Binder design against a HigB family toxin

The target was a type II toxin-antitoxin system HigB family toxin from Verrucomicrobiota.

Target sequence: MVLIVRLIKRSTLREYATRFPKAVRPLDDWARLAVSGAWQNFVETRRMFPHADQIKVKSGRTVTIFNVCGNDFRLITAIHYDKQKIFVLNFLTHAEYSRNTWKNRR

Starting minibinder sequence: DKKLKKELEKFFKDYRERMDLLLEFYKEKLKKFPKKKKIIKAQAKRAFRALLGIHISHFEDLVKKFPKKKRKKIKKLFKKEVKKAKKKLKKLIK

In silico complex, binder last:
Amino acid sequence: MVLIVRLIKRSTLREYATRFPKAVRPLDDWARLAVSGAWQNFVETRRMFPHADQIKVKSGRTVTIFNVCGNDFRLITAIHYDKQKIFVLNFLTHAEYSRNTWKNRR
Amino acid sequence: DKKLKKELEKFFKDYRERMDLLLEFYKEKLKKFPKKKKIIKAQAKRAFRALLGIHISHFEDLVKKFPKKKRKKIKKLFKKEVKKAKKKLKKLIK
Repeated sequence: MVLIVRLIKRSTLREYATRFPKAVRPLDDWARLAVSGAWQNFVETRRMFPHADQIKVKSGRTVTIFNVCGNDFRLITAIHYDKQKIFVLNFLTHAEYSRNTWKNRR
Repeated sequence: DKKLKKELEKFFKDYRERMDLLLEFYKEKLKKFPKKKKIIKAQAKRAFRALLGIHISHFEDLVKKFPKKKRKKIKKLFKKEVKKAKKKLKKLIK
């Protein structure tokens, strides 16, 4: 069974927090909770992150989107449940997310 | 004031709801995977500590908004809530 959830490109979260200082605490909170559990699928992930979304992007891959700072930001991730790895992909303002252009690059 | 009191009430409501969700999640997981109880109990402890740490940090920020005279009573209320949640965890991982 699951050992430890690994957060890939964790240093990227610090870059996001530098660009958006209000997200410093919320990104740290997200990271601490995300690595603490062994979520086995999206249903389990949504139980602990109730506003999380899972969507399919143009490449056919599935991403999981988390709200950060209420509705202000979206953290775009890829979760490999079988390997217990979370890849940090992008951090978007609400406006950037609503335009859907980020989907074309995934 | 009225706005600040409502913010505190919302904090406690959200805290209790999230803690109850976490405990129910692991309770269901323990029932579903009886052969993996030891691992699941360890995961529950880890997740509980992370969620508790997040709420402690948020509480400390919130309590600073109140006058010093009121902080002791508010801290005592939060301490009681933490003790209650820890008791529920202890029963779960017994």

All structures and binding effects described here were computed, and none was measured.

The first variant, I54V, left predicted binding essentially unchanged. Ile54, in the binder's second helix, had packed against the target's Asp29, and valine kept that contact with one carbon fewer. The starting sequence remained the working design.

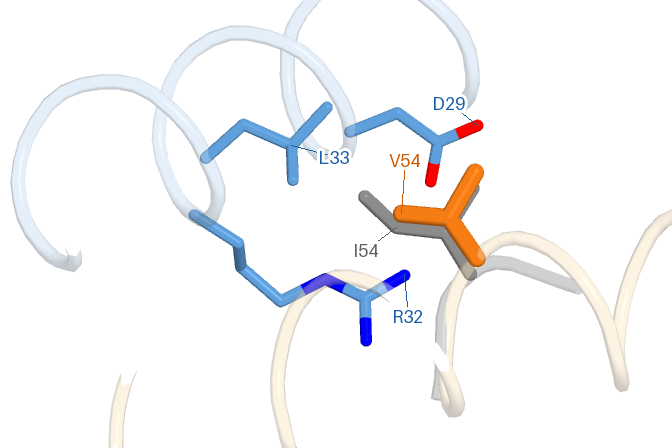
I54V near the target's Asp29, Arg32 and Leu33, with the old side chain in gray, the new one in orange and target residues in blue. The close-ups each come from a single predicted structure, whose polar contacts are dashed; the discussion ignores those that don't recur across predictions.

The variant L21G/F25L/A47V ranked higher and became the working design. In the binder's first helix, Phe25 had lain against the target's Trp39, Glu44 and Arg47; leucine kept the latter two and exchanged Trp39 for Met48. In the second helix, Ala47 had only grazed the target, whereas the larger valine packed against its Ser36 and Trp39. Binder position 21 made little contact before or after. A closer nonpolar fit may have helped, but no substitution could be credited alone.

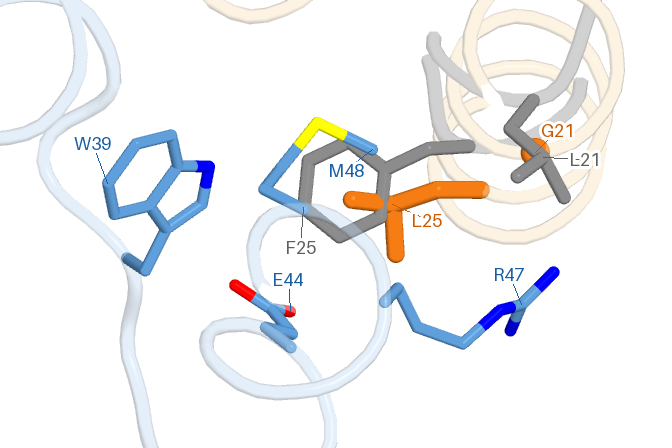
F25L and L21G with the target's Trp39, Glu44, Arg47 and Met48.

For R18K/A50K, the predicted effect was negative. Arg18, in the binder's first helix, had hydrogen-bonded to the backbone of the target's Met48, while lysine merely rested against Pro50. In the second helix, replacing Ala50 with lysine traded contact with the target's Leu33 for Ser36. Either the lost bond or a long, charged side chain beside a nonpolar patch could have been responsible.

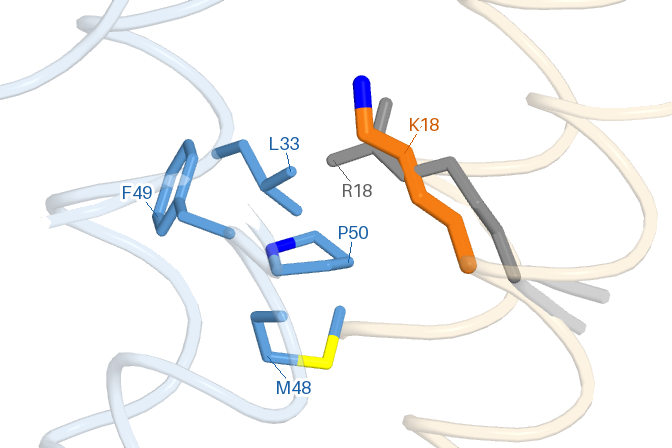
R18K with the target's Leu33, Met48, Phe49 and Pro50.

R18F/L51W/I54N was expected to reduce affinity sharply. Phe18 packed against the target's Met48 but had no side-chain donor to replace arginine's hydrogen bond. Leu51, in the binder's second helix, had packed against the target's Leu33, which the bulkier tryptophan hardly reached. The binder's Asn54 gained hydrogen bonds to the target's Asp29 backbone and Arg32 but gave up Leu33, and the binder's Leu22 lost Met48. The new polar contacts apparently could not offset these losses.

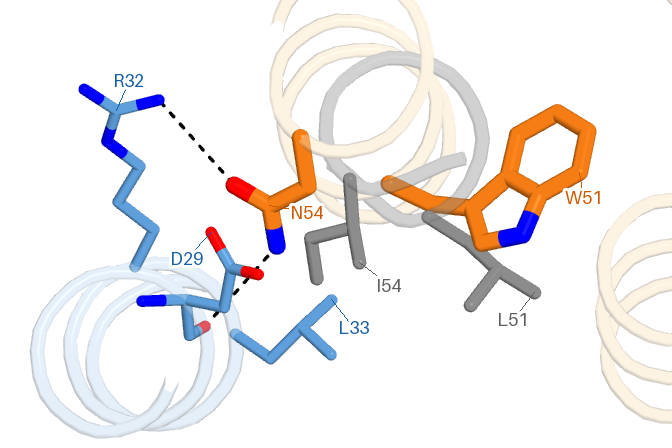
I54N and L51W with the target's Asp29, Arg32 and Leu33.

R18N/I54L was predicted to boost binding and was carried forward. Asn18 preserved the hydrogen bond to the target's Met48 backbone and added packing against Met48 and Pro50. Where Ile54 had touched the target's Asp29 and Leu33, leucine reached Pro26, Asp29, Trp30 and Phe49, a largely nonpolar group suited to its forked tip. The pose shifted too: the binder's Asp14 gained a hydrogen bond to the target's His51, while its Asp61 lost a salt bridge to Arg25. The benefit belonged to the two substitutions jointly.

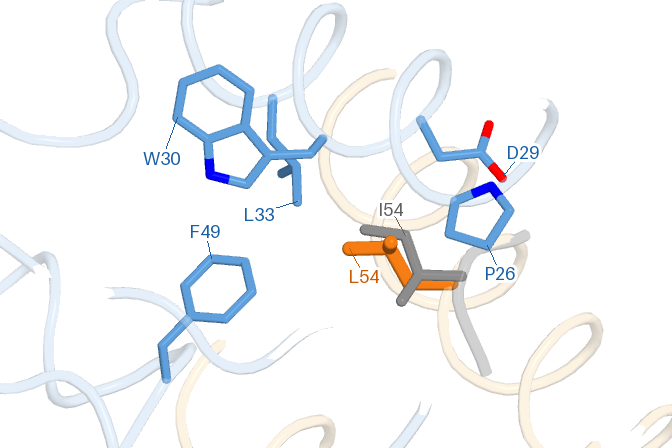
I54L, with the old binder laid onto the new pose, beside the target's Pro26, Asp29, Trp30, Leu33 and Phe49.

With L51R, the design ranked far lower. Leu51 had sat against the target's Leu33 and Phe49. Arginine touched Leu33 and Met48 but lost Phe49, and the bond between the binder's Asp14 and the target's His51 disappeared. Placing a charge among these hydrophobic side chains was probably costly, since it would have to shed water.

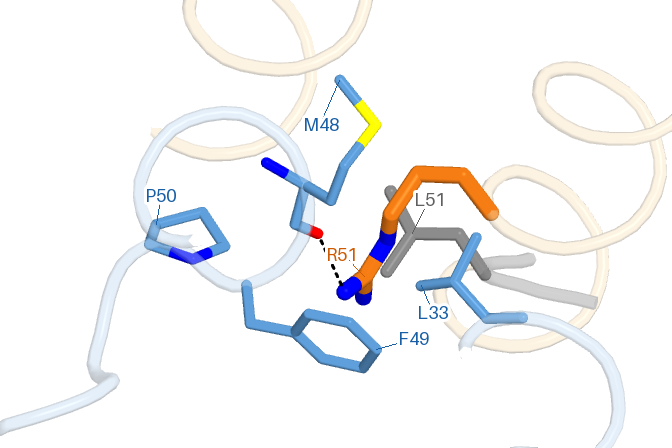
L51R with the target's Leu33, Met48, Phe49 and Pro50.

The predicted effect of I40V was positive, and this variant became the working design. Both isoleucine and valine at this second-helix position packed against the target's Met1, and the binder's Gln43 now joined them. The shorter side chain may have let the methionine settle more closely against the helix.

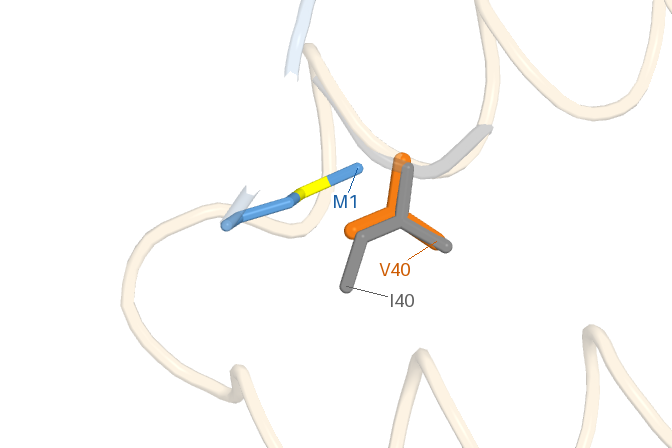
I40V with the target's Met1.

F33Y made no appreciable difference to the ranking and was not kept. Phe33, in the loop after the binder's first helix, had packed against the target's Met1, and tyrosine did likewise, although the binder's Gln43 lost that contact. The ring seemed to serve equally well with or without a hydroxyl.

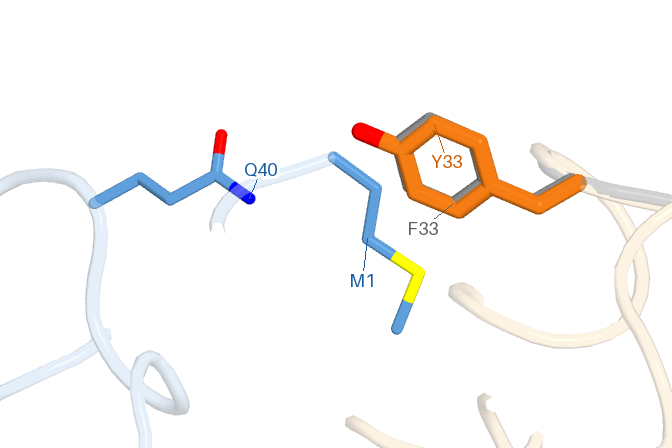
F33Y with the target's Met1 and Gln40.

A50R was predicted to diminish binding severely. The binder's Ala50 had packed against the target's Leu33, but with arginine no reliable pose emerged, so its contacts could not be read. A long, charged side chain plausibly did not fit where a methyl group had sufficed.

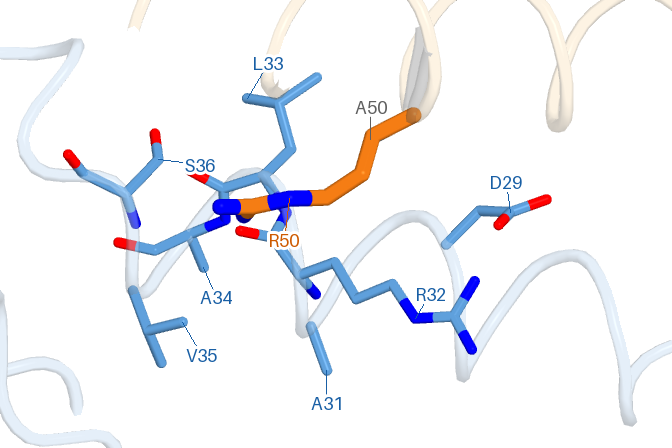
A50R, laid onto the earlier design's pose, with the target's Asp29, Ala31, Arg32, Leu33, Ala34, Val35 and Ser36.

A50T/L51R/K75R ranked much lower. Thr50 retained alanine's contact with the target's Leu33, while Arg51 again exchanged Phe49 for Met48. Position 75, in the binder's third helix, made no lasting contact as lysine or arginine. The binder's Asp14 and Asn18 both lost their hydrogen bonds to the target. Since L51R had already been damaging alone, this result said little about its companions.

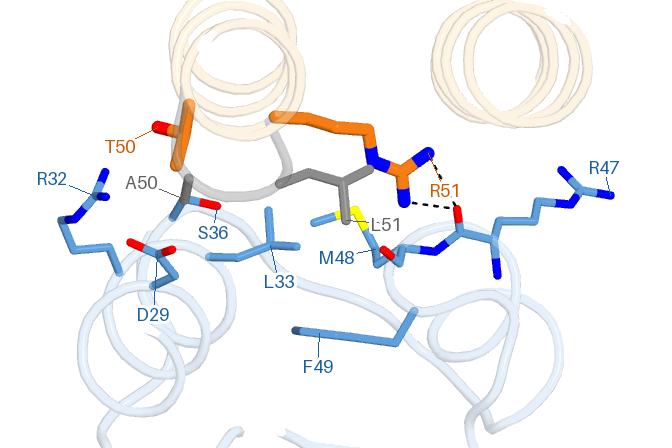
L51R and A50T with the target's Asp29, Arg32, Leu33, Ser36, Arg47, Met48 and Phe49.

I39A/L51R/H58Q was expected to reduce affinity. Along the binder's second helix, alanine lost Ile39's contact with the target's Met1, and glutamine lost His58's contact with Gly70. Arg51 bonded to the target's Met48 backbone but again lacked Phe49, and the binder's Asp14 and Asn18 lost their hydrogen bonds. The contacts did not clearly explain why the decline was milder than with L51R alone.

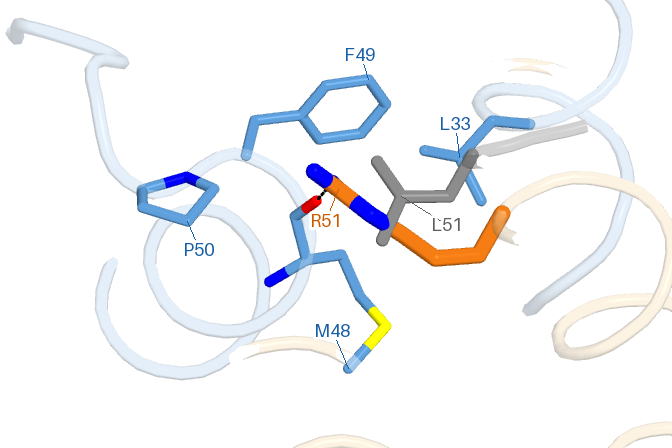
L51R with the target's Leu33, Met48, Phe49 and Pro50.

For D14E/L25A/A50V, the predicted effect was strongly negative. Lengthening Asp14, in the binder's first helix, removed its bond to the target's His51, and shortening Leu25 removed its packing against Glu44. Val50 touched the target's Asp29 and Arg32 as well as Leu33, but the pose shifted and the binder's Glu28 lost its salt bridge to Arg47. The extra bulk may have displaced the helix, although any of the three substitutions could have contributed.

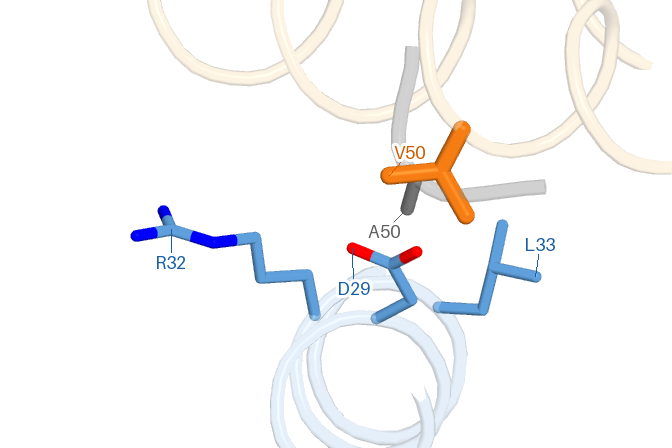
A50V with the target's Asp29, Arg32 and Leu33.

L22I/H58Q fell far below the working design in the ranking. The binder's Ile22 still packed against the target's Met48, as leucine had, while Gln58 again lost Gly70. Hydrogen bonds from the binder's Asp14, Asn18 and Lys29 all disappeared. Isoleucine branches closer to the backbone than leucine and may have altered how the first helix sat, but its effect was not tested separately.

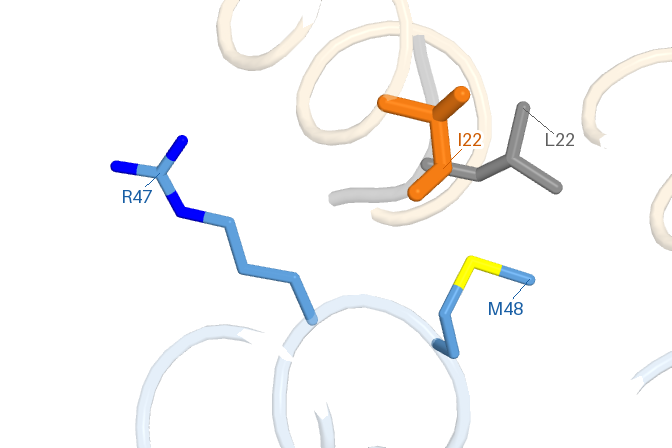
L22I with the target's Arg47 and Met48.

F33Q/L51V was predicted to diminish binding greatly. The binder's Phe33 had covered the target's Met1, and its Leu51 had met Leu33 and Phe49; the variant gave no trustworthy pose. Replacing a ring with a polar amide while shortening the leucine presumably weakened two hydrophobic patches at once.

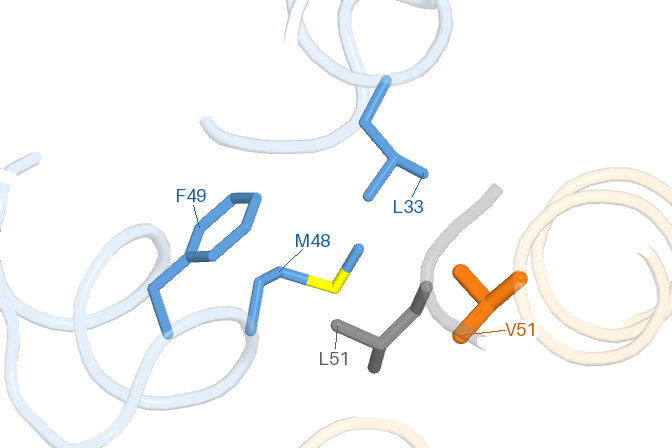
L51V with the target's Leu33, Met48 and Phe49.

L54V was expected to reduce affinity substantially. Leu54 had reached the target's Pro26, Asp29 and Phe49, whereas valine touched only Asp29, and the binder's Asp14, Asn18 and Lys29 lost their previous hydrogen bonds. Valine had been harmless in the starting design, where the isoleucine it replaced reached neither Pro26 nor Phe49. The cost here probably reflected the loss of leucine's additional packing.

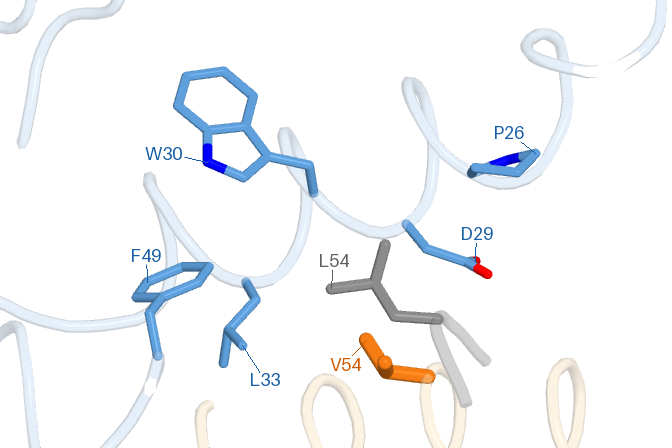
L54V with the target's Pro26, Asp29, Trp30, Leu33 and Phe49.

A50T on its own had a large negative predicted effect. No dependable pose was found to compare with alanine's packing against the target's Leu33. Threonine adds only a methyl and a hydroxyl, which suggested that this binder position had very little room, consistent with the declines in variants carrying lysine, arginine or valine there.

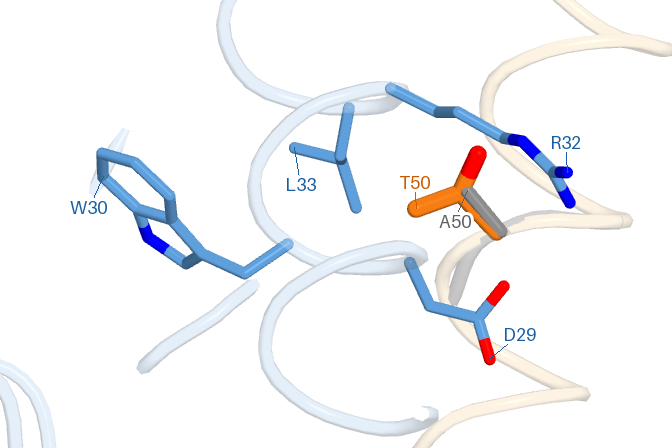
A50T, laid onto the earlier design's pose, with the target's Asp29, Trp30, Arg32 and Leu33.

L51R/S57G ranked far lower. The binder's Arg51 hydrogen-bonded to the backbone of the target's Arg47 and Met48 but gave up both of leucine's partners, Leu33 and Phe49. Ser57, in the binder's second helix, had packed against the target's Pro26, whereas glycine only brushed Arg25. As in the other L51R variants, the missing nonpolar contact with Phe49 was a likely contributor.

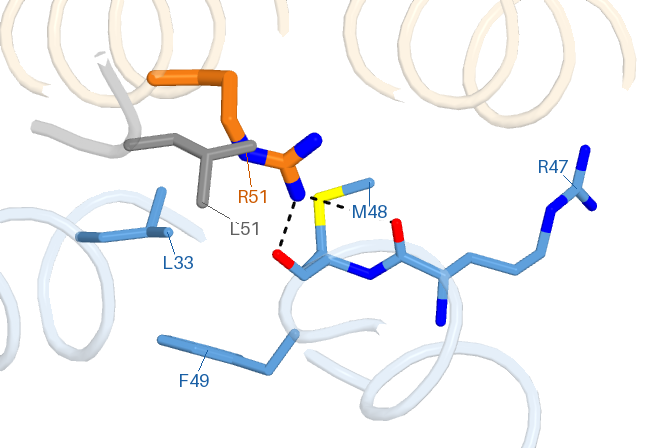
L51R with the target's Leu33, Arg47, Met48 and Phe49.

The best design overall carried R18N/L21G/F25L/I40V/A47V/I54L. It ranked far higher than the starting design, and its interface was predicted with confidence.

Final sequence: DKKLKKELEKFFKDYRENMDGLLELYKEKLKKFPKKKKIVKAQAKRVFRALLGLHISHFEDLVKKFPKKKRKKIKKLFKKEVKKAKKKLKKLIK

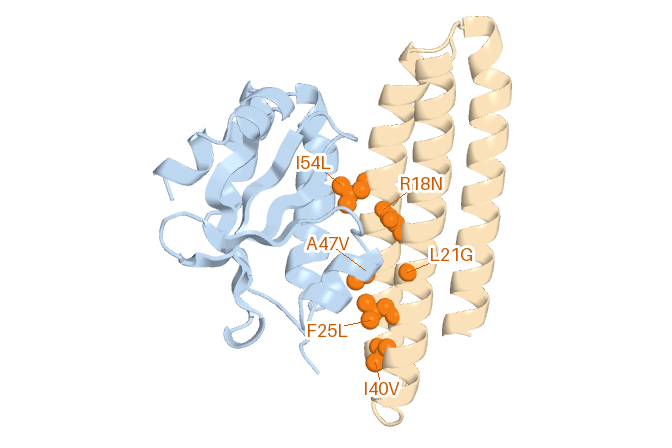
The whole final complex, with the target in pale blue, the binder in pale orange and side chains that differ from the start as orange spheres.

The predictions favored a closely fitted nonpolar face on the binder's second helix: Val47 and a small Ala50 against the target's Leu33, Leu51 against Leu33 and Phe49, and Leu54 reaching Pro26 and Phe49. Around the target's Met1, they favored valine over isoleucine at binder position 40, alongside Ile39 and Gln43, and accepted either aromatic ring tried at 33.

On the binder's first helix, the favored arrangement had Leu22 against the target's Met48 and Leu25 against Glu44, a hydrogen-bond donor such as Asn18 for the Met48 backbone, and Asp14 bonded to His51. The binder's Glu28 and Lys29 supplied opposite charges for the target's Arg47 and Glu44, though neither was varied. The clearest things to avoid, according to the predictions, were a residue larger than alanine at binder position 50, arginine at 51, and shortening Leu54 to valine. New hydrogen bonds did not rescue variants that gave up this central packing.